The target is primosomal replication protein N from Betaproteobacteria, possibly a single domain of it.

Target sequence: MLDGELVELDTLRYTPAGVARIALKIRHTSTQQEAGVERKVQCDIPALALGVAAKQASEMQVGQRVRVEGFLAQRSLRITQLVLHINNIILG

Starting nanobody, numbered sequentially along the chain, as is the target: DVQLQESGGGLVQAGGSLRLSCAASGSIFSFLVTGWWRQAPGKEREFVARIERGEPPVLADSVKGRFTISIDSAENTLALQMNRLKPEDTAVYYCFAVNLDEYWGQGTQVTVSS

The two are predicted to dock like this:
Amino acid sequence: MLDGELVELDTLRYTPAGVARIALKIRHTSTQQEAGVERKVQCDIPALALGVAAKQASEMQVGQRVRVEGFLAQRSLRITQLVLHINNIILG
Amino acid sequence: DVQLQESGGGLVQAGGSLRLSCAASGSIFSFLVTGWWRQAPGKEREFVARIERGEPPVLADSVKGRFTISIDSAENTLALQMNRLKPEDTAVYYCFAVNLDEYWGQGTQVTVSS
Repeated sequence: MLDGELVELDTLRYTPAGVARIALKIRHTSTQQEAGVERKVQCDIPALALGVAAKQASEMQVGQRVRVEGFLAQRSLRITQLVLHINNIILG
Repeated sequence: DVQLQESGGGLVQAGGSLRLSCAASGSIFSFLVTGWWRQAPGKEREFVARIERGEPPVLADSVKGRFTISIDSAENTLALQMNRLKPEDTAVYYCFAVNLDEYWGQGTQVTVSS
């Protein structure tokens, strides 16, 4: 489960099979302890949603807070960049 | 490296039935979406039916009430039961499966005679 702010939301598109697909970016911030020192961390996480999750994401707006369940994997078989593949996304 | 193979096509008289199967080289349950498209000669491909994990099946309006889509876990196949076939259903039927990538079968011919 990842919390963050939706900072980028691309246009909803469909694969050749008609499966909904959308790319987005989630800004995650937290405060962590590292070797006894407080450290603020921020990252913008590229993410991809398919099917129902893509349609749900397409109704959201940049600036909204989201909670996401998913897994890290390559963007495709040939593109090694890691992206968050979304199983579920909700506002909150 | 997934391979999909359709079977069960053939020639049938109008009003008859056929059952198509689509076998996957891996587990059919590893896909988020599986389904069928069809294409008649000289026409654009047409959506037929799909199953998305966790969702009710979706069928095209032209086949609702006549076609049923299901997954056979014992056989590790996607199935399309086609009843009350019409000549307009004549086409090559392609199965597809989608997870991180999208896979298509080679197609099976369905011919419905008057």

All structures and binding effects described here were predicted by computation, and none was measured in a laboratory.

The first variant combined V33L in the binder's CDR1 with E52Y in CDR2, and it was predicted to be strongly deleterious. In the starting design, binder Val33 rested against target Val19, while binder Glu52 lay over target Gly51 and Val52 and hydrogen-bonded to the Val52 backbone. The variant could not be placed reliably on the target, so its contacts were unknown. Both new side chains were larger and may have crowded the interface, but their effects could not be separated. The starting design remained the parent sequence, the best so far and the basis for the next variant.

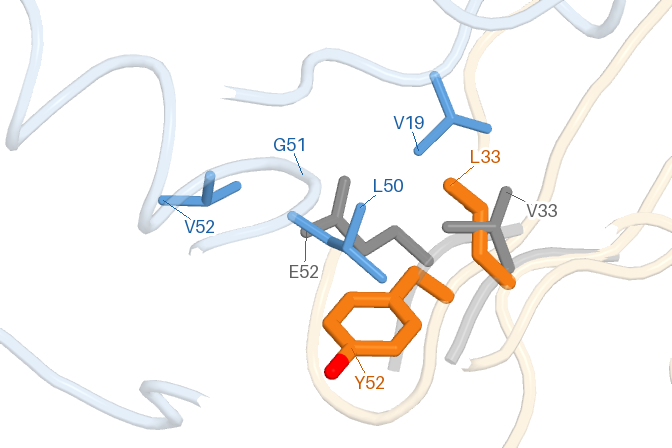
V33L and E52Y are overlaid on the parent's pose near target Val19, Leu50, Gly51 and Val52, with old side chains in gray, new ones in orange and target residues in blue. The close-ups each come from a single predicted structure, whose polar contacts are dashed; only those that persist from model to model count as bonds in the text.

Pairing E52L with E102L in CDR3 was also predicted to be strongly deleterious, and no dependable binding geometry emerged. Binder Glu102 had sat against the target loop at Pro16 and Ala17, hydrogen-bonding to Thr15 and to the Ala17 backbone. A leucine side chain cannot form hydrogen bonds, so polar groups on the target may have been left without partners at either site. Neither substitution was kept.

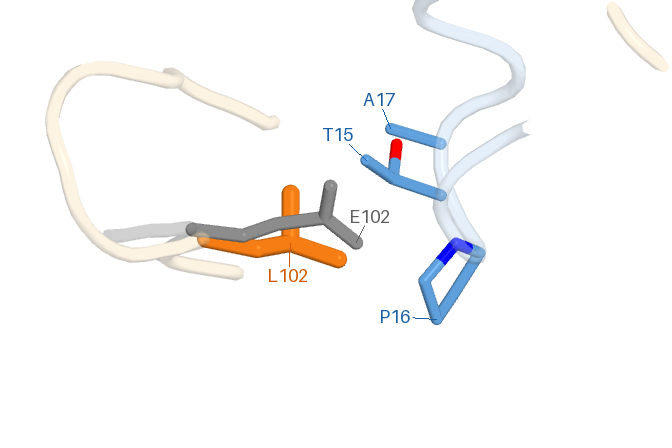
E102L is overlaid on the parent's pose beside target Thr15, Pro16 and Ala17.

L32F in CDR1 and D101Y in CDR3 were tried together, and the prediction was again strongly deleterious. Binder Leu32 had touched target Leu50, and binder Asp101 had touched target Leu77. An aromatic ring can look like a natural partner for an exposed leucine, but it is rigid and needs room in the right direction. With the variant's placement uncertain, it was unclear whether one ring or both fitted poorly. The parent sequence stood.

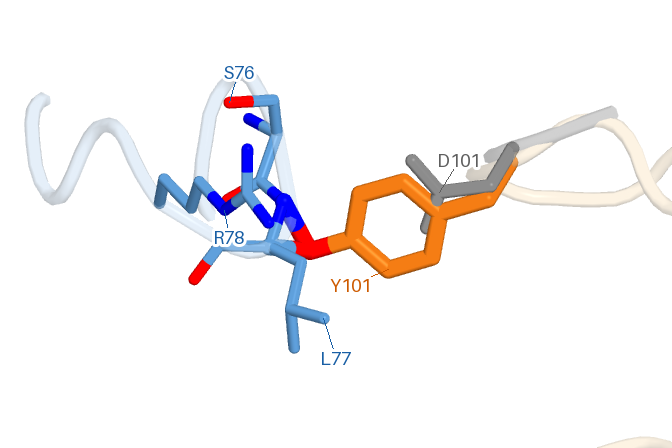
D101Y is shown with target Ser76, Leu77 and Arg78.

The CDR3 substitutions V98I and L100W were together predicted to be beneficial. Binder Ile98 kept the valine's contact with target Val19 and also reached Leu50. Binder Leu100 had leaned on target His85, whereas Trp100 lay against Leu48, Arg75 and Val83. A broad indole ring suits such a surface, since it can cover aliphatic side chains and lie along an arginine.

The binder also shifted on the target. Its Leu32 gained contacts with target Leu48, Phe71 and His85, and its Arg50 moved away from the like charge of target Lys55. In exchange, binder Glu52 lost its packing against target Val52, and binder Asp101 lost its packing against target Leu77. Better hydrophobic coverage probably explained the net gain, although neither substitution could be credited alone. Both entered the parent sequence.

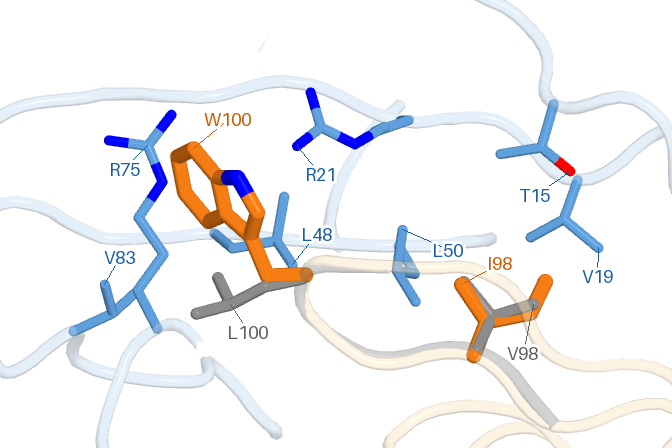
V98I and L100W are shown with target Val19, Arg21, Leu48, Leu50, Arg75 and Val83, with the earlier binder overlaid on the new pose.

A variant carrying T34M in CDR1 and W100F was predicted to be strongly deleterious and was discarded. Binder Thr34 had made no consistent contact with the target, while Trp100 had covered target Leu48, Arg75 and Val83. The variant had no trustworthy placement. Phenylalanine may have been too small to span that patch, but methionine at position 34 could also have disturbed the nanobody's own packing.

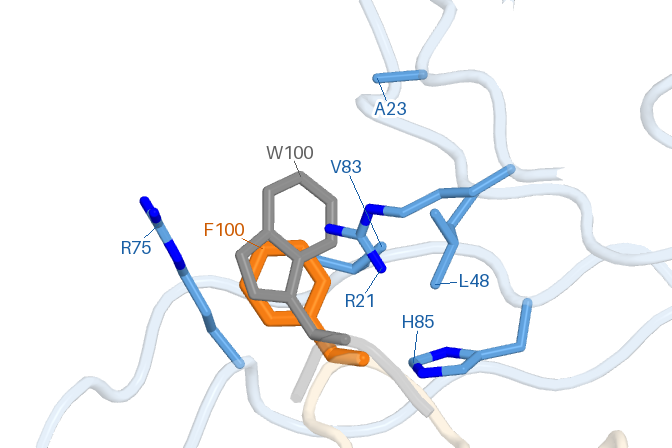
W100F is shown with target Arg21, Ala23, Leu48, Arg75, Val83 and His85.

E52L combined with W100L was likewise predicted to be strongly deleterious, and the parent sequence was retained. This variant replaced both the binder glutamate that hydrogen-bonded to the target's Val52 backbone and the large ring over target Leu48, Arg75 and Val83. Its binding geometry was unresolved. The result was consistent with a preference for tryptophan at position 100, but E52L had already appeared in another deleterious pair and could have been responsible.

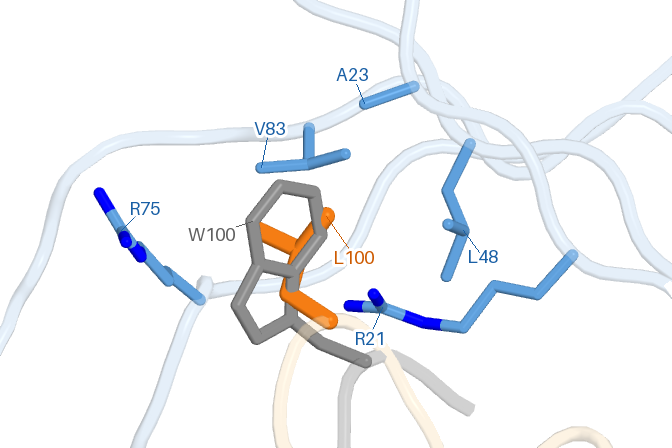
W100L is shown with target Arg21, Ala23, Leu48, Arg75 and Val83.

On its own, L32S was predicted to be deleterious. Binder Leu32 had nestled among target Leu48, Leu50, Phe71 and His85, whereas serine only grazed Leu50, Phe71 and His85. Because nothing else was substituted, this variant gave direct evidence about the position. A short, polar side chain apparently left a largely hydrophobic site underfilled, and leucine was kept.

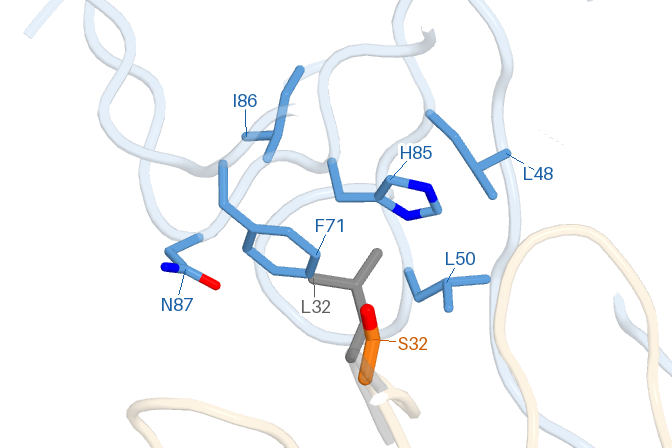
L32S is shown with target Leu48, Leu50, Phe71, His85, Ile86 and Asn87.

R53S, in CDR2, was predicted to be beneficial. Binder Arg53 had lain against target Phe71 and Asn87 and hydrogen-bonded to Asn87. Serine gave up the packing but preserved a hydrogen bond to the same asparagine. The contacts alone did not explain the improvement. One possibility was that serine supplied the useful polar interaction without the cost of immobilizing and partly burying a long, charged side chain. Ser53 joined the parent sequence.

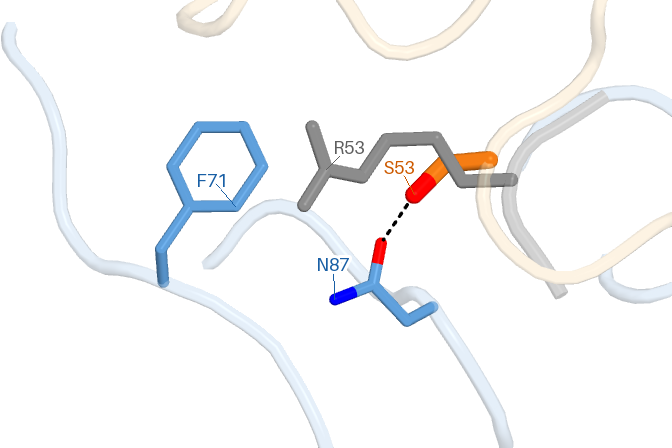
R53S is shown beside target Phe71 and Asn87.

For S30L in CDR1, the predicted effect was strongly deleterious. Binder Ser30 had only brushed target Phe71, and leucine did no more, so the added hydrophobic bulk gained no real packing. Elsewhere, binder Glu52 lost its contact with target Gly51. These small changes did not account well for so large a penalty, though the leucine may have altered the shape of CDR1. Serine stayed in the parent sequence.

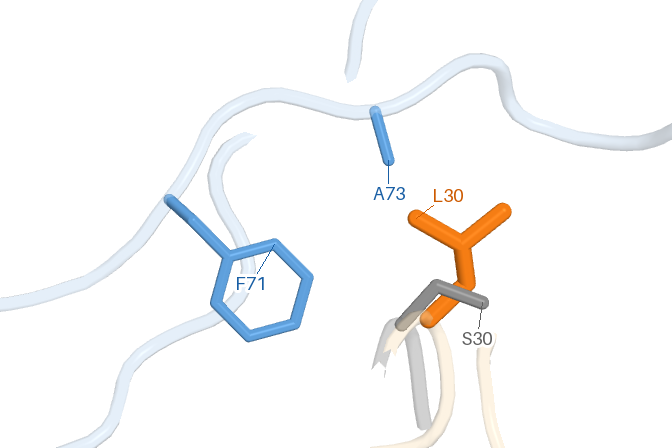
S30L is shown near target Phe71 and Ala73.

The single substitution E102Y was predicted to be strongly deleterious. In the parent sequence, binder Glu102 fitted against target Pro16 and Ala17 and hydrogen-bonded to Thr15 and the Ala17 backbone. With tyrosine there, the binder no longer had a reliable position on the target. Tyrosine can form hydrogen bonds, but its hydroxyl sits at the end of a rigid ring and probably could not reproduce the geometry of the carboxylate. Glutamate was retained.

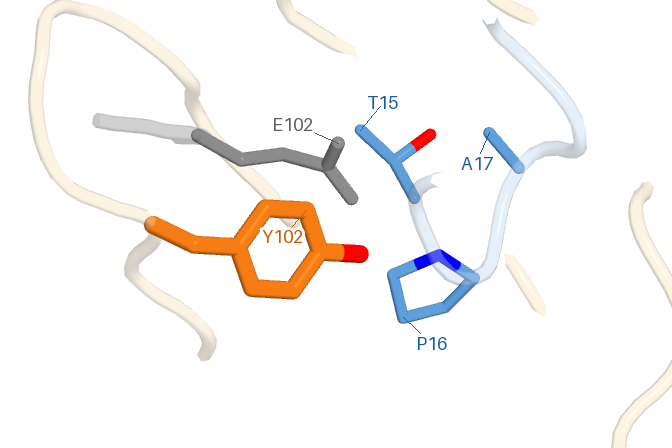
E102Y is shown with target Thr15, Pro16 and Ala17.

When S53H accompanied E102Y, the variant was predicted to be strongly deleterious too, and it was not carried forward. It replaced the binder serine bonded to target Asn87 as well as the glutamate bonded to target Thr15 and Ala17, and its placement was uncertain. Since E102Y alone had been enough for a large predicted loss, little could be learned about histidine beyond its failure to compensate.

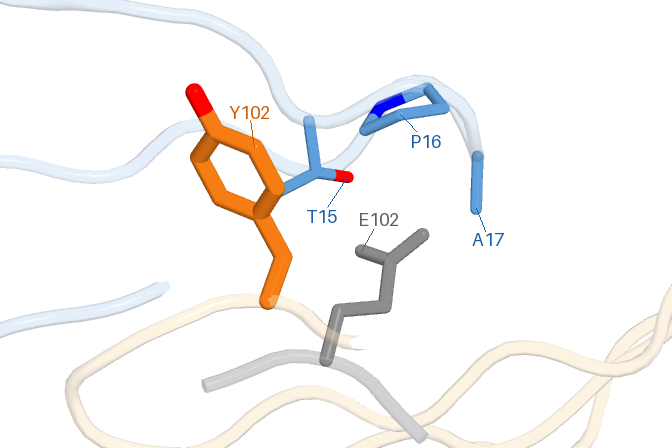
E102Y, from the variant also carrying S53H, is shown with target Thr15, Pro16 and Ala17.

R50L in CDR2 was predicted to be neutral. Arginine and leucine at this binder position each made only glancing contact with target Val19. Nearby, binder Glu52 gained packing with target Val52, and binder Ser53 with target Asn87, without any clear overall benefit. Arg50 had already moved away from target Lys55, so there was presumably little repulsion left to relieve. The parent sequence kept arginine.

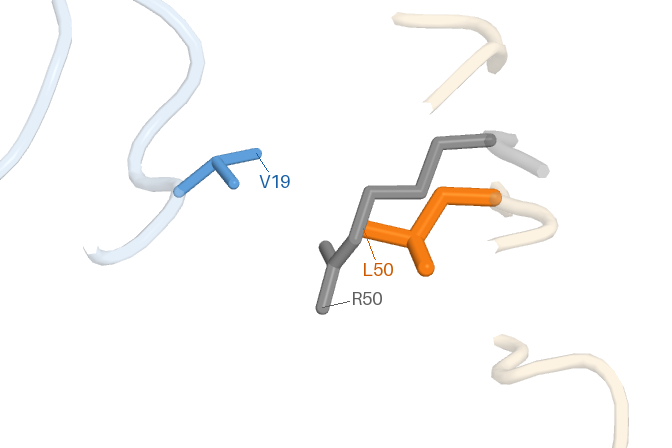
R50L is shown near target Val19.

Together, V58I in CDR2 and N99G in CDR3 were predicted to be beneficial. Neither valine nor isoleucine at binder position 58 contacted the target consistently. Binder Asn99 had skimmed target Leu48, Leu50 and His85, and Gly99 stayed in similarly light contact while also approaching Arg21.

The clearer changes occurred elsewhere. Binder Asp1 formed hydrogen bonds to target Ser76 and the Leu77 backbone, and binder Arg50 settled against target Val19. Glycine permits backbone angles that other residues disfavor, so it may have let CDR3 seat more comfortably between Ile98 and Trp100. A contribution from V58I could not be excluded, and both substitutions passed into the parent sequence.

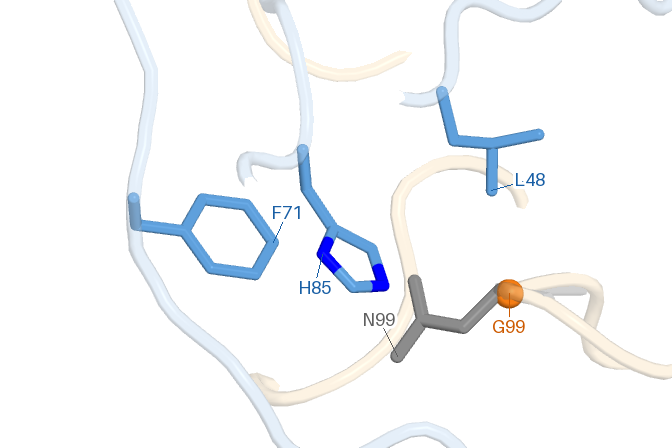
N99G is shown with target Leu48, Phe71 and His85.

E102V was predicted to be strongly deleterious. Valine is short, branched and nonpolar, so its side chain could not replace the hydrogen bonds from binder Glu102 to target Thr15 and the Ala17 backbone. No convincing complex was obtained. As with tyrosine, the likely cause was the loss of a well-positioned carboxylate, and the parent sequence was unchanged.

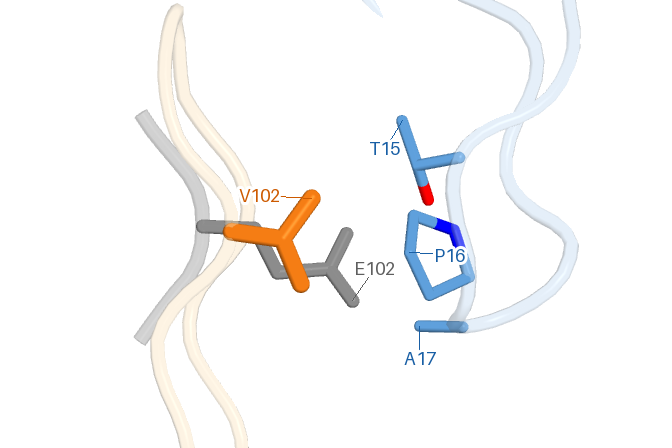
E102V is overlaid on the parent's pose beside target Thr15, Pro16 and Ala17.

The combination of V33K and D101Y was predicted to be strongly deleterious and was dropped. By this stage binder Val33 touched both Val19 and Leu50 of the target, while binder Asp101 made only marginal contact with target Arg75. The variant could not be positioned with confidence. Burying a lysine against hydrophobic side chains would be costly, which offered a plausible explanation. However, D101Y also removed a negative charge near an arginine and had appeared in an earlier deleterious pair, so the cause remained open.

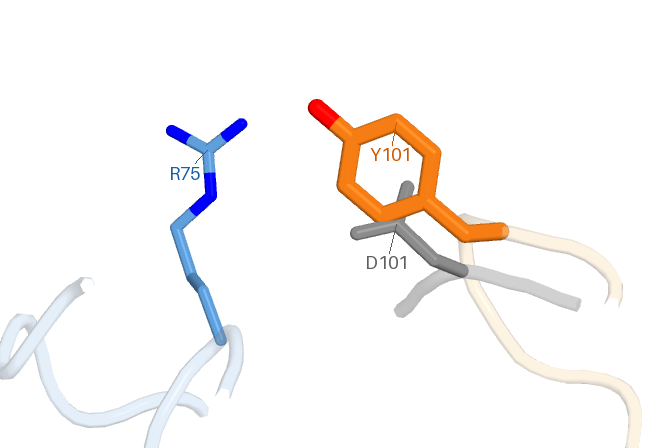
D101Y is overlaid on the parent's pose near target Arg75.

E55H, in CDR2, was predicted to be beneficial. Binder Glu55 had rested against target Val52. Histidine maintained that contact and added a hydrogen bond to the backbone of target Asn87. An imidazole offers a flat face for packing and can donate a hydrogen bond, which a charged carboxylate cannot, and this dual role probably explained the gain. His55 became part of the parent sequence.

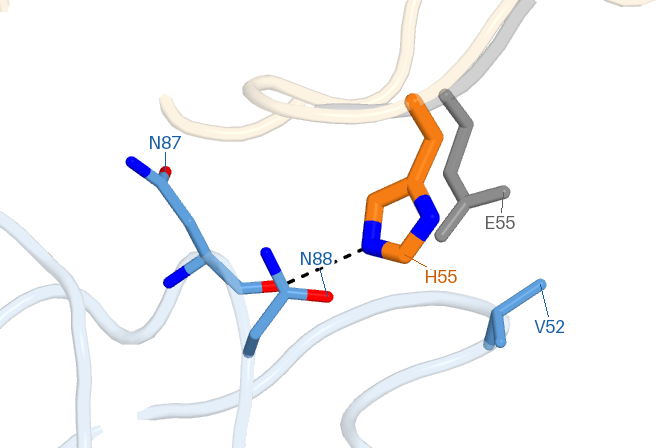
E55H is shown with target Val52, Asn87 and Asn88.

The substitution E102D was predicted to be deleterious, though less severely than tyrosine or valine at that position. Aspartate touched target Thr15 but lacked the glutamate's hydrogen bonds to Thr15 and the Ala17 backbone, as well as its contact with Pro16. Binder Trp37 also lost its hydrogen bond to the target's Ala17 backbone, while binder Leu32 gained a contact with target Ile86. The charge was the same but the side chain was one methylene shorter, suggesting that reach mattered along with chemistry. Glu102 was kept.

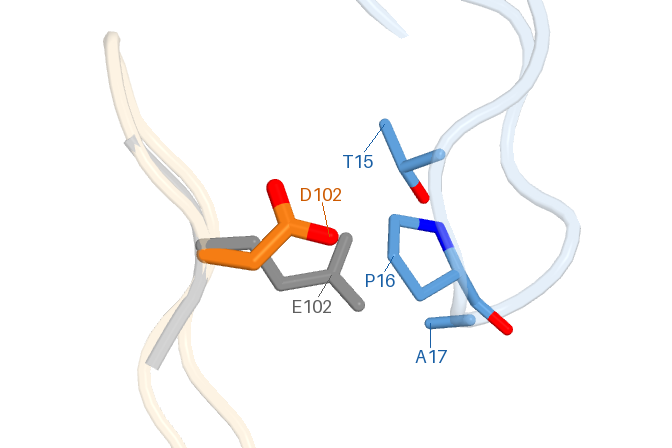
E102D is shown with target Thr15, Pro16 and Ala17.

With L32F and S53D, the variant was predicted to be strongly deleterious. Binder Leu32 had been surrounded by target Leu48, Ala49, Leu50, Phe71 and His85, and binder Ser53 had hydrogen-bonded to target Asn87. Neither replacement held a stable contact with the target. Phenylalanine may have been too bulky for a site that leucine filled well, although the new charge at position 53 could also have contributed. The parent sequence took neither substitution.

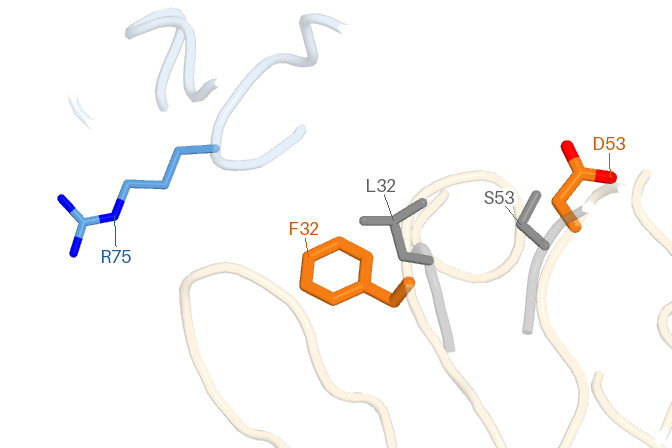
L32F and S53D are shown with target Arg75, with the earlier binder overlaid on the new pose.

For E102W, the prediction was strongly deleterious. Tryptophan lay against target Thr15 and Pro16, but the glutamate's hydrogen bonds to Thr15 and the Ala17 backbone disappeared. So did the bond from binder Trp37 to that backbone, as had happened with aspartate. Packing by a large ring apparently could not replace this polar network, and glutamate remained.

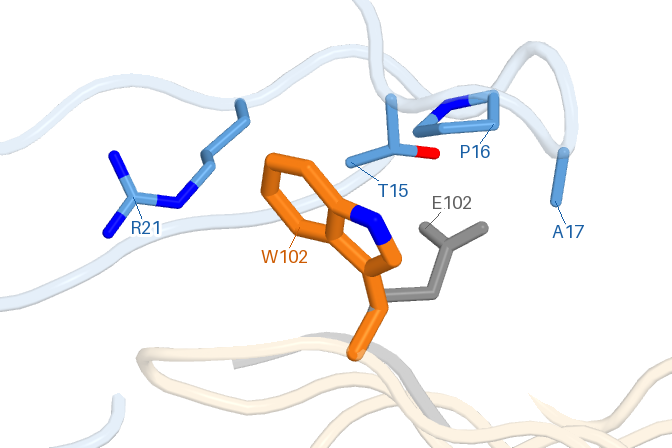
E102W is shown with target Thr15, Pro16, Ala17 and Arg21.

The best design overall was the parent sequence established by E55H, carrying R53S, E55H, V58I, V98I, N99G and L100W. It was predicted to bind far better than the starting nanobody, and its interface was modelled with confidence.

Final sequence: DVQLQESGGGLVQAGGSLRLSCAASGSIFSFLVTGWWRQAPGKEREFVARIESGHPPILADSVKGRFTISIDSAENTLALQMNRLKPEDTAVYYCFAIGWDEYWGQGTQVTVSS

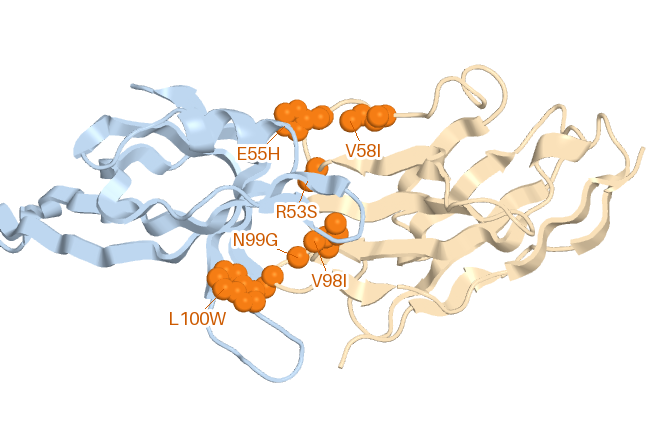
The final complex is shown with the target in pale blue, the binder in pale orange and the side chains that differ from the start as orange spheres.

Overall, the predictions favored a binder that gave precise polar partners to the target's Thr15 to Ala17 segment. Binder Glu102 was the best-supported requirement, since shorter, nonpolar and aromatic replacements were all predicted to be deleterious. Around it in the final model, the framework residues Trp37 and Arg45 hydrogen-bonded to the backbones of target Ala17 and Pro16, respectively, and binder Phe96 and Trp104 enclosed Ala17.

On the target's strands, the predictions favored hydrophobic side chains of well-matched size. Binder Leu32 filled the site around target Leu48, Leu50, Phe71 and His85, while binder Val33 and Ile98 covered target Val19 and Leu50. Binder Trp100 spanned target Leu48, Arg75 and Val83, with its backbone hydrogen-bonded to target Arg21. The support for Ile98 and Trp100, as for Ile58 and Gly99, came only from paired substitutions.

Around this core, the favored contacts were polar: a small serine at binder position 53 for target Asn87, histidine at 55 for target Val52 and the Asn87 backbone, and glutamate at 52 for the Val52 backbone. Binder Asp1 also engaged target Ser76 and Leu77, though it was never varied. The predictions argued most clearly against replacing binder Glu102, shrinking Leu32 to serine or putting leucine at position 30. On the weaker evidence of paired substitutions, they also discouraged phenylalanine at 32, larger or charged residues at 33, loss of Glu52, smaller residues at 100 and tyrosine at 101.